User: Which surface of the target, a DUF1027 domain-containing protein from Mycoplasmatota, does this antibody Fv cover?

Target: MIIETQFGNFTLIDQTKDAFDIVKFQERYVPETFDKYDYIVGDVASDLLRIKGFFDNTKEKRNLKTIPDYINETCNFACGYFILKRIK

Starting design: VH: EVQLVESGGGLVKPGGSLRLSCAASGFTFSNVQMNWVRQAPGKGLEWVGRIKSKADSYPTDYAAPVKGRFTISRDDSKNTLYLQMNSLKSEDTAVYYCTTFAFSPSSSRSSYYWGQGTLVTVSS VL: QSVLTQPPSVSGAPGQRVTISCTGSSSNIGSANLVYWYQQLPGTAPKLIIYGNNGRPSGVPDRFSASKSGPSASLAITGLQAEDEADYYCQSLDLSLDGILVFGTGTKVTVL

In silico complex, binder last:
């Protein structure tokens, strides 16, 4: 599913518990921090959204292959999450 | 409504000091990075420095011409950004703007918001 | 400090189309960077008119448009009007410097 935002377009690759909310995503998105990343992963607990950026380039410390471990470490059973991939 | 209002500009002699403030309202100040940008008379926009948000523990970065002389700080409890300017030079003469990319609850949109600026004149 | 290169001025008659180029490097306008455009009327603060390479804020006329290709971005104003006479700046982030702001050199648009 393609998500059109004022920060560019994304593919919603995965989500649980309907975690993605465009308004909350816009609240948390900071261009100076997130424009460089290829993936944005969000987790939501108690209506609080946290987002984190990941690179496609696997030579970077935080990259697409580290997303599963990040979710397991930060998102418990009560937590919903989503994964966005930036469309160039 | 998002507002940024700079204050504290004025006339100062070379080598002097000045402290600018930027009062913010209409958005969640603690969530955003804040920037100082200046514009010399008749010239273009020049990034001066920034301070990141509470989530990053407030790191700062500065443009080379001001590094070591200018200090950026913020007080999230007062929704206020500061610029301490020391050892001022004539080339620091400019209108100083604060700017940020912020989400506006009233419009449900994010944008770069700017204050109206405060003039700093460094002259003998 | 990096800057984005813009022509110093462009001009056109009312109703005409003008374009403003903005050129950077791979670290500031490359394929991963977003480009923003500002209009600055005399004596006022800059106002955002384009975000996310081609997005247009509410209240900005559709005669303003923008595009990006590699290290280059372009702002177009069609149906040029007297009130479009202003300075225009592009802005991006320099990713090699942890996403600090980089501004264009500025372009004065004159309506003949």
């Amino acid at each position: 599913m393609i998500i059109e935002t004022q920060f560019g377009n994304f593919t919603l690759i995965d989500q649980t518990k309907d975690a993605f909310d465009i308004v909350k995503f816009q609240e948390r998105y900071v261009p100076e921090t997130f424009d460089k990343y290829d993936y944005i992963v969000g987790d939501v607990a108690s209506d609080l959204l946290r987002i984190k950026g990941f690179f496609d380039n696997t030579k970077e410390k935080r990259n697409l292959k580290t997303i599963p471990d990040y979710i397991n470490e930060t998102c418990n059973f009560a937590c919903g999450y989503f994964i966005l991939k930036r469309i160039k | 409504e998002v507002q940024l209002v700079e204050s504290g500009g004025g006339l100062v002699k070379p080598g002097g000091s000045l402290r600018l403030s930027c009062a913010a309202s209409g958005f969640t100040f603690s969530n955003v990075q804040m920037n100082w940008v200046r514009q010399a008379p008749g010239k273009g926009l020049e990034w001066v420095g920034r301070i990141k948000s509470k989530a990053d523990s407030y790191p700062t970065d500065y443009a080379a011409p001001v590094k070591g002389r200018f200090t950026i700080s913020r007080d999230d409890s007062k929704n206020t950004l500061y610029l301490q300017m020391n050892s001022l030079k004539s080339e620091d003469t400019a209108v100083y703007y604060c700017t940020t990319f912020a989400f506006s609850p009233s419009s449900s949109r994010s944008s770069y918001y700017w204050g109206q600026g405060t003039l700093v004149t460094v002259s003998s | 400090q990096s800057v984005l290169t813009q022509p110093p001025s462009v001009s056109g008659a009312p109703g005409q189309r003008v374009t403003i180029s903005c050129t950077g490097s791979s670290s500031n306008i490359g394929s991963a960077n977003l480009v923003y455009w500002y209009q600055q009327l005399p004596g006022t603060a800059p106002k955002l008119i384009i975000y996310g390479n081609n997005g247009r804020p509410s209240g900005v006329p559709d005669r303003f448009s923008a595009s990006k290709s590699g290290p280059s971005a372009s702002l177009a104003i069609t149906g040029l009007q007297a009130e479009d006479e202003a300075d225009y700046y592009c802005q991006s982030l320099d990713l090699s410097l942890d996403g600090i702001l980089v501004f264009g050199t500025g372009t004065k648009v004159t309506v003949l």

Expert: It covers a largely helical stretch from Val23 to Lys36 and a loop bearing Gln6 and Phe7, a surface mixing hydrophobic and charged side chains. Every structure and outcome here is computed, not measured. Numbering is sequential along each chain, and residues without a VH or VL label are the target's. Each variant is compared with the template, the best design so far.

User: What does VL Leu95→Phe do?

Expert: It scores below the template. In CDR-L3, the leucine rests against Lys36. The variant has no reliable predicted pose, so the ring's contacts are unknown, and the leucine stays.

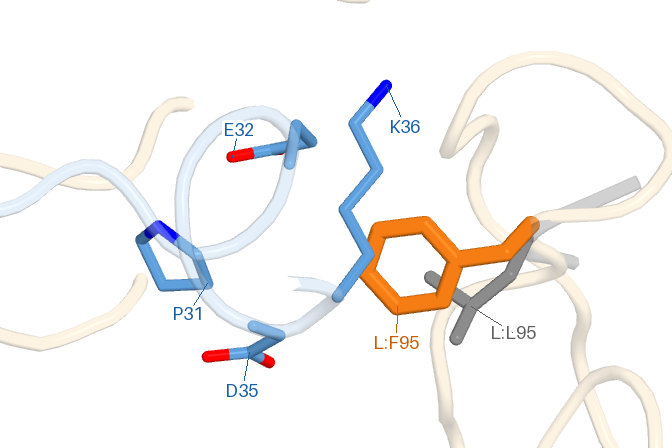
VL Leu95→Phe overlaid on the template's pose near Asp35 and Lys36, with the old side chain gray, the new one orange and target residues blue. Here and below, any dashes link polar atoms that lie close in one sampled model; some don't hold up in repeat predictions, and the text doesn't count them.

User: And VH Ser110→Tyr?

Expert: The modelled interface deteriorates sharply. This CDR-H3 serine touches Phe7 and hydrogen-bonds to the backbone of Gln26, while its own backbone bonds to Gln6. The variant cannot be placed with confidence; tyrosine may be too bulky for such close quarters.

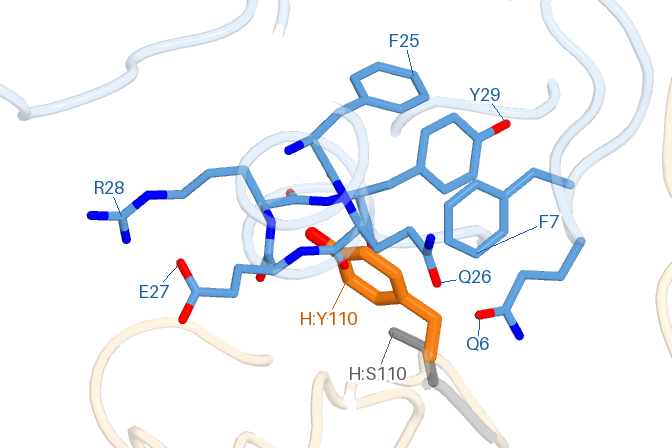
VH Ser110→Tyr overlaid on the template's pose beside Gln6, Phe7 and Gln26.

User: How does VH Gln33→Tyr + VL Leu34→Ile fare?

Expert: It is a much better predicted binder and becomes the template. In CDR-H1, tyrosine keeps glutamine's contacts with Val30 and Glu32 and its hydrogen bond to Thr33. In CDR-L1, isoleucine meets Phe7 and Asp35, as leucine does. The stiffer side chains may fit more snugly, but the unchanged partners do not explain the gain, and neither change can be credited alone.

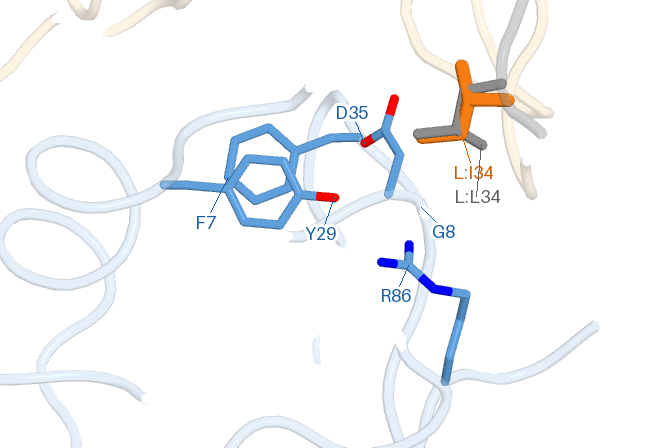
VL Leu34→Ile with Phe7, Asp35 and Arg86.

User: What about VH Asn35→Asp + VL Gly99→Arg?

Expert: The pair is computed to be strongly unfavorable, and its pose is uncertain. In the template, VH Asn35 of CDR-H1 hydrogen-bonds to Glu32, which VL Gly99 of CDR-L3 only grazes. Aspartate could repel that glutamate, or arginine could crowd the loop; their effects cannot be separated.

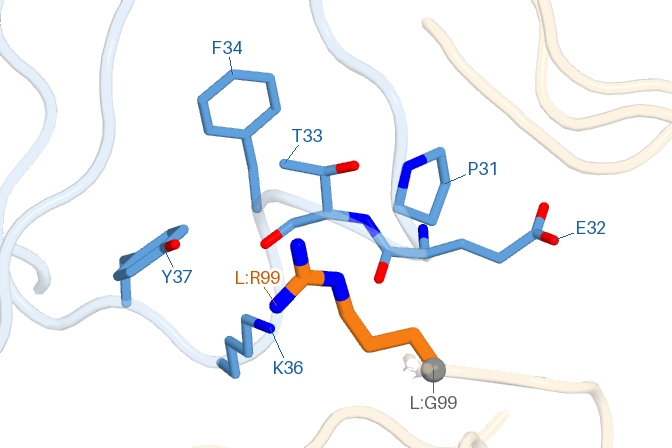
VL Gly99→Arg overlaid on the template's pose near Glu32, Thr33 and Lys36.

User: What happens with VH Ser110→Ile?

Expert: This variant scores far below the template, where the serine's backbone bonds to Gln6. No dependable pose emerges. Together with the tyrosine result, this suggests the position has little room for a larger side chain.

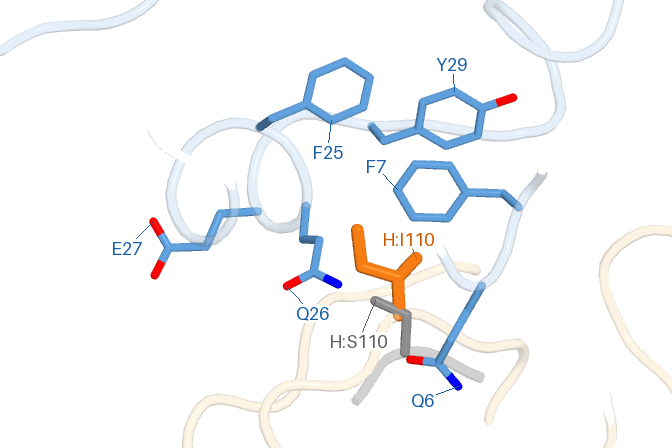
VH Ser110→Ile overlaid on the template's pose among Gln6, Phe7 and Gln26.

User: And VL Asn54→Gln?

Expert: It is a much poorer predicted binder, with no well-defined pose. This CDR-L2 asparagine has no consistent contact with the target, so the contacts cannot explain why a slightly longer amide costs so much.

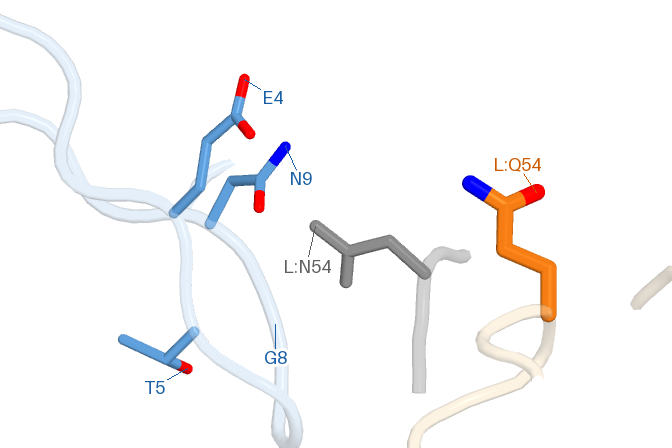
VL Asn54→Gln overlaid on the template's pose near Glu4, Thr5, Gly8 and Asn9.

User: What comes of VH Arg109→Leu + VL Asn54→Tyr?

Expert: The modelled interface deteriorates badly, and the placement is unreliable. VH Arg109 in CDR-H3 lies against Gln6, while VL Asn54 has no regular partner. Leucine gives up reach and charge, but it cannot be singled out, especially as the other replacement of VL Asn54 also fares poorly.

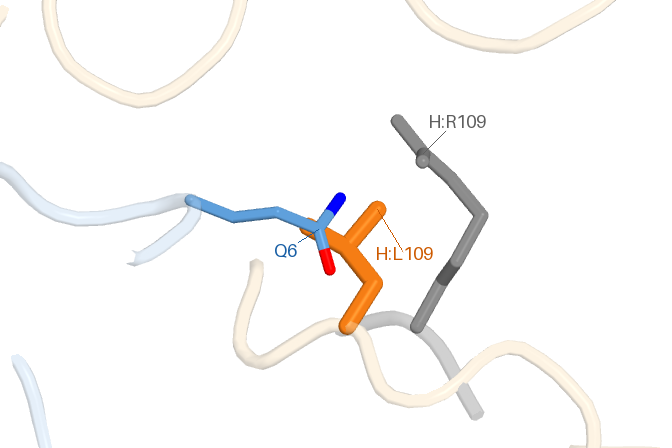
VH Arg109→Leu overlaid on the template's pose beside Gln6.

User: How about VH Asn31→Lys?

Expert: It is computed to be highly unfavorable. The CDR-H1 asparagine brushes Glu27, Arg28 and Val30. Lysine might pair with the glutamate or be repelled by the arginine, but without a trustworthy pose the cause remains open.

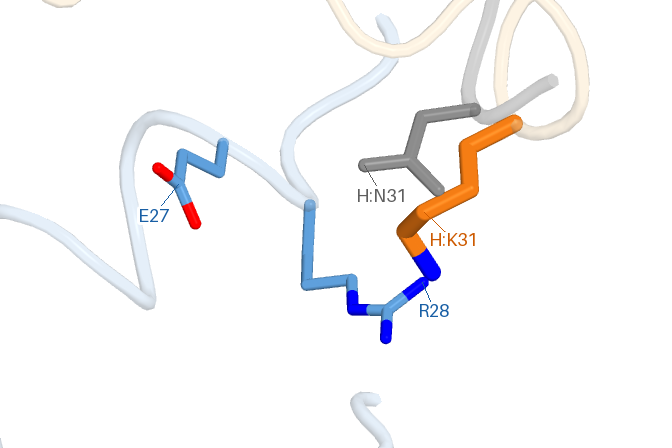
VH Asn31→Lys overlaid on the template's pose near Glu27 and Arg28.

User: What does VL Leu101→Arg give?

Expert: The modelled interface improves, and this variant becomes the template. The CDR-L3 leucine sits against Glu32, whereas arginine makes only glancing contact with it. A positive charge may suit the acidic surroundings, though no salt bridge appears.

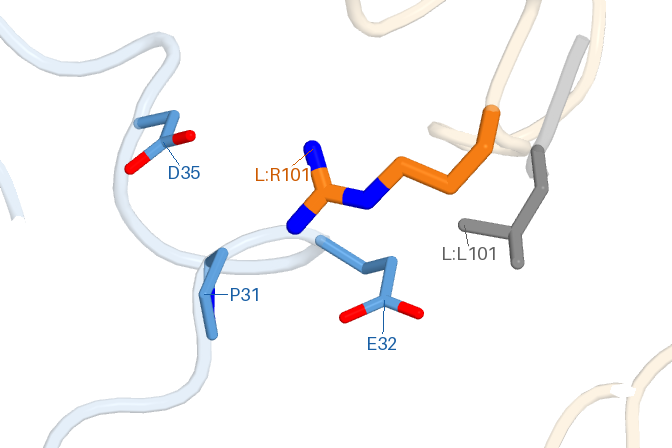
VL Leu101→Arg with Pro31, Glu32 and Asp35.

User: And VL Tyr51→Ala?

Expert: That scores below the template. The framework tyrosine leans on Gln6, while alanine holds no lasting contact, and the pose moves. VH Arg50 gains a salt bridge to Glu32, VL Ile34 meets Phe7 and VL Leu95 meets Asp35. However, VH Tyr112 leaves Pro31, and VL Asn33 loses its hydrogen bonds to the backbone of Lys36 and Tyr37. The ring probably helps seat the whole Fv.

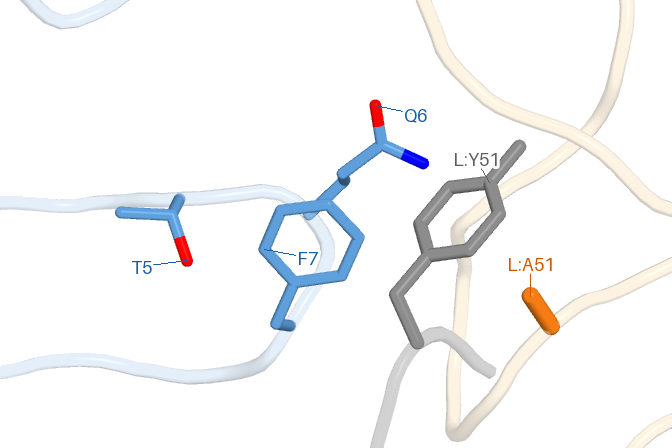
VL Tyr51→Ala beside Thr5, Gln6 and Phe7.

User: What is the effect of VH Phe103→Pro?

Expert: The result is a far poorer predicted binder. This CDR-H3 ring lies along the helix at Val23, Gln26 and Glu27, and proline keeps none of those contacts. The pose shifts, again breaking the bonds from VL Asn33 to the backbone of Lys36 and Tyr37. Lost packing is a likely cause, and proline may also distort the loop.

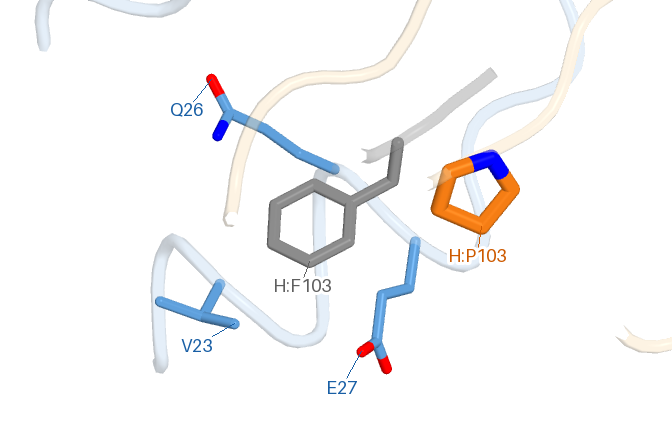
VH Phe103→Pro with Val23, Gln26 and Glu27.

User: What does VL Leu95→Phe do on the current template?

Expert: Here it is computed to be strongly favorable, and it is carried forward. Phenylalanine retains leucine's contact with Lys36 and also reaches Asp35. Elsewhere, VL Ile34 and VL Tyr51 gain contact with Phe7, and VL Tyr51 hydrogen-bonds to the backbone of Thr5. Since the same change scores below the starting design, its value seems to depend on context, which now includes VH Tyr33, VL Ile34 and VL Arg101.

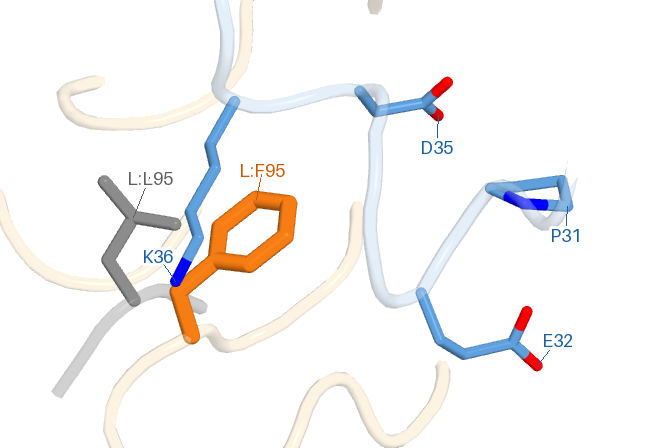
VL Leu95→Phe with Pro31, Glu32, Asp35 and Lys36.

User: How does VH Ser108→Ile compare?

Expert: It scores about level with the template, which is retained. Both residues bond to Gln26 through the CDR-H3 backbone, which probably explains why the side chain matters little.

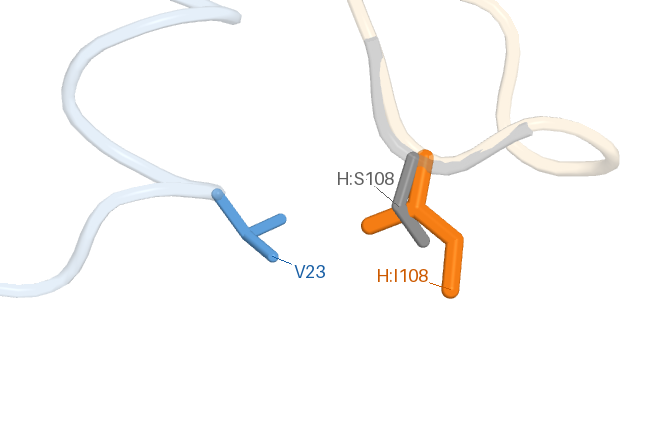
VH Ser108→Ile near Val23.

User: And VH Phe101→Asn?

Expert: The modelled interface deteriorates severely. The CDR-H3 phenylalanine nestles among Phe7, Tyr29 and Pro31, while asparagine reaches only Pro31. VH Tyr33 regains a hydrogen bond to Thr33, but VH Ser111 leaves Gln6, VH Tyr112 leaves Pro31, and VL Tyr51 loses its bond to Thr5. A small polar amide seems ill suited to this cluster of rings.

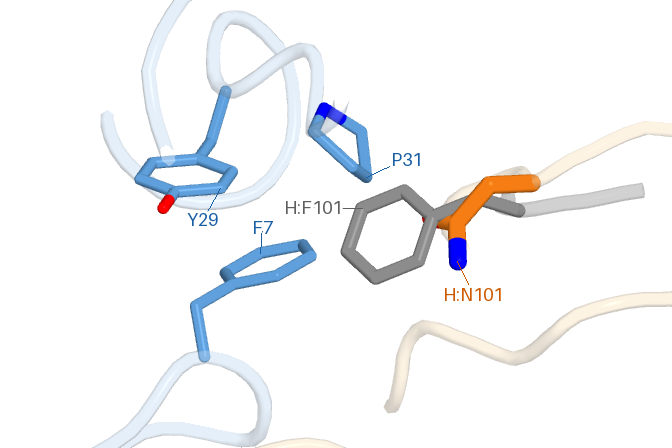
VH Phe101→Asn among Phe7, Tyr29 and Pro31.

User: What about VL Tyr51→Ile?

Expert: It is a poorer predicted binder. Tyrosine now spans Thr5, Gln6, Phe7 and Gly8 and bonds to the backbone of Thr5; isoleucine touches only Gln6. VH Phe101 also loses Tyr29, VH Ser111 loses Gln6, and the backbone bond from VH Ser110 to Gln26 goes. Like alanine, isoleucine lacks the broad ring and hydroxyl that appear to suit this loop.

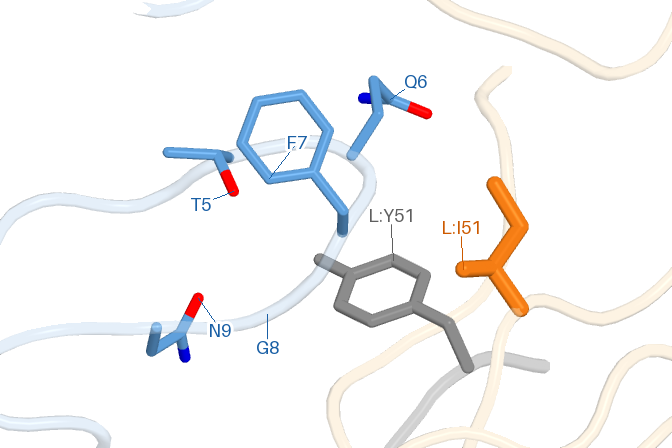
VL Tyr51→Ile beside the target segment from Thr5 to Asn9.

User: Which design is best overall?

Expert: The one carrying VH Gln33→Tyr + VL Leu34→Ile + VL Leu95→Phe + VL Leu101→Arg. It scores far above the start, with a confidently predicted interface.

Final design: VH: EVQLVESGGGLVKPGGSLRLSCAASGFTFSNVYMNWVRQAPGKGLEWVGRIKSKADSYPTDYAAPVKGRFTISRDDSKNTLYLQMNSLKSEDTAVYYCTTFAFSPSSSRSSYYWGQGTLVTVSS VL: QSVLTQPPSVSGAPGQRVTISCTGSSSNIGSANIVYWYQQLPGTAPKLIIYGNNGRPSGVPDRFSASKSGPSASLAITGLQAEDEADYYCQSLDFSLDGIRVFGTGTKVTVL

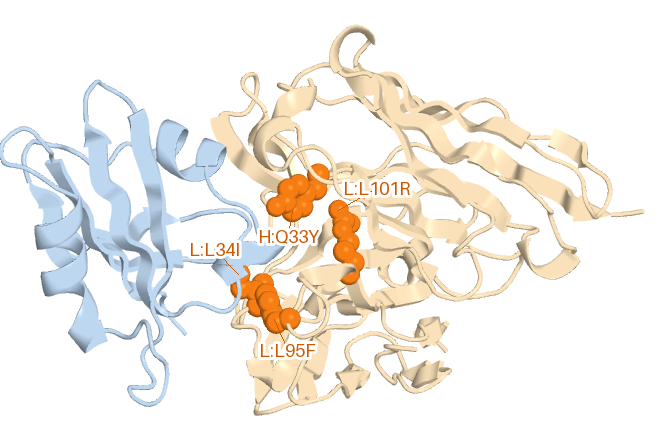
The whole final complex, with the target pale blue, the binder pale orange and side chains that differ from the start as orange spheres.

User: What does this target want from a binder?

Expert: The predictions favor aromatic side chains at VH Phe101 against Phe7, Tyr29 and Pro31, at VH Phe103 along the helix, and at VL Tyr51 over the Thr5 to Gly8 loop. They also favor VH Tyr33 and VL Ile34 as a pair, arginine at VL 101 near Glu32 and, in that setting, phenylalanine at VL 95 against Asp35 and Lys36. VL Asn33 and VL Tyr36 supply hydrogen bonds around Asp35, though neither is varied.

They favor keeping VH Ser110 small, while VH 108 tolerates isoleucine. They disfavor removing the rings at VH 101, VH 103 or VL 51, lysine at VH 31, glutamine at VL 54, and the combinations VH Asn35→Asp + VL Gly99→Arg and VH Arg109→Leu + VL Asn54→Tyr.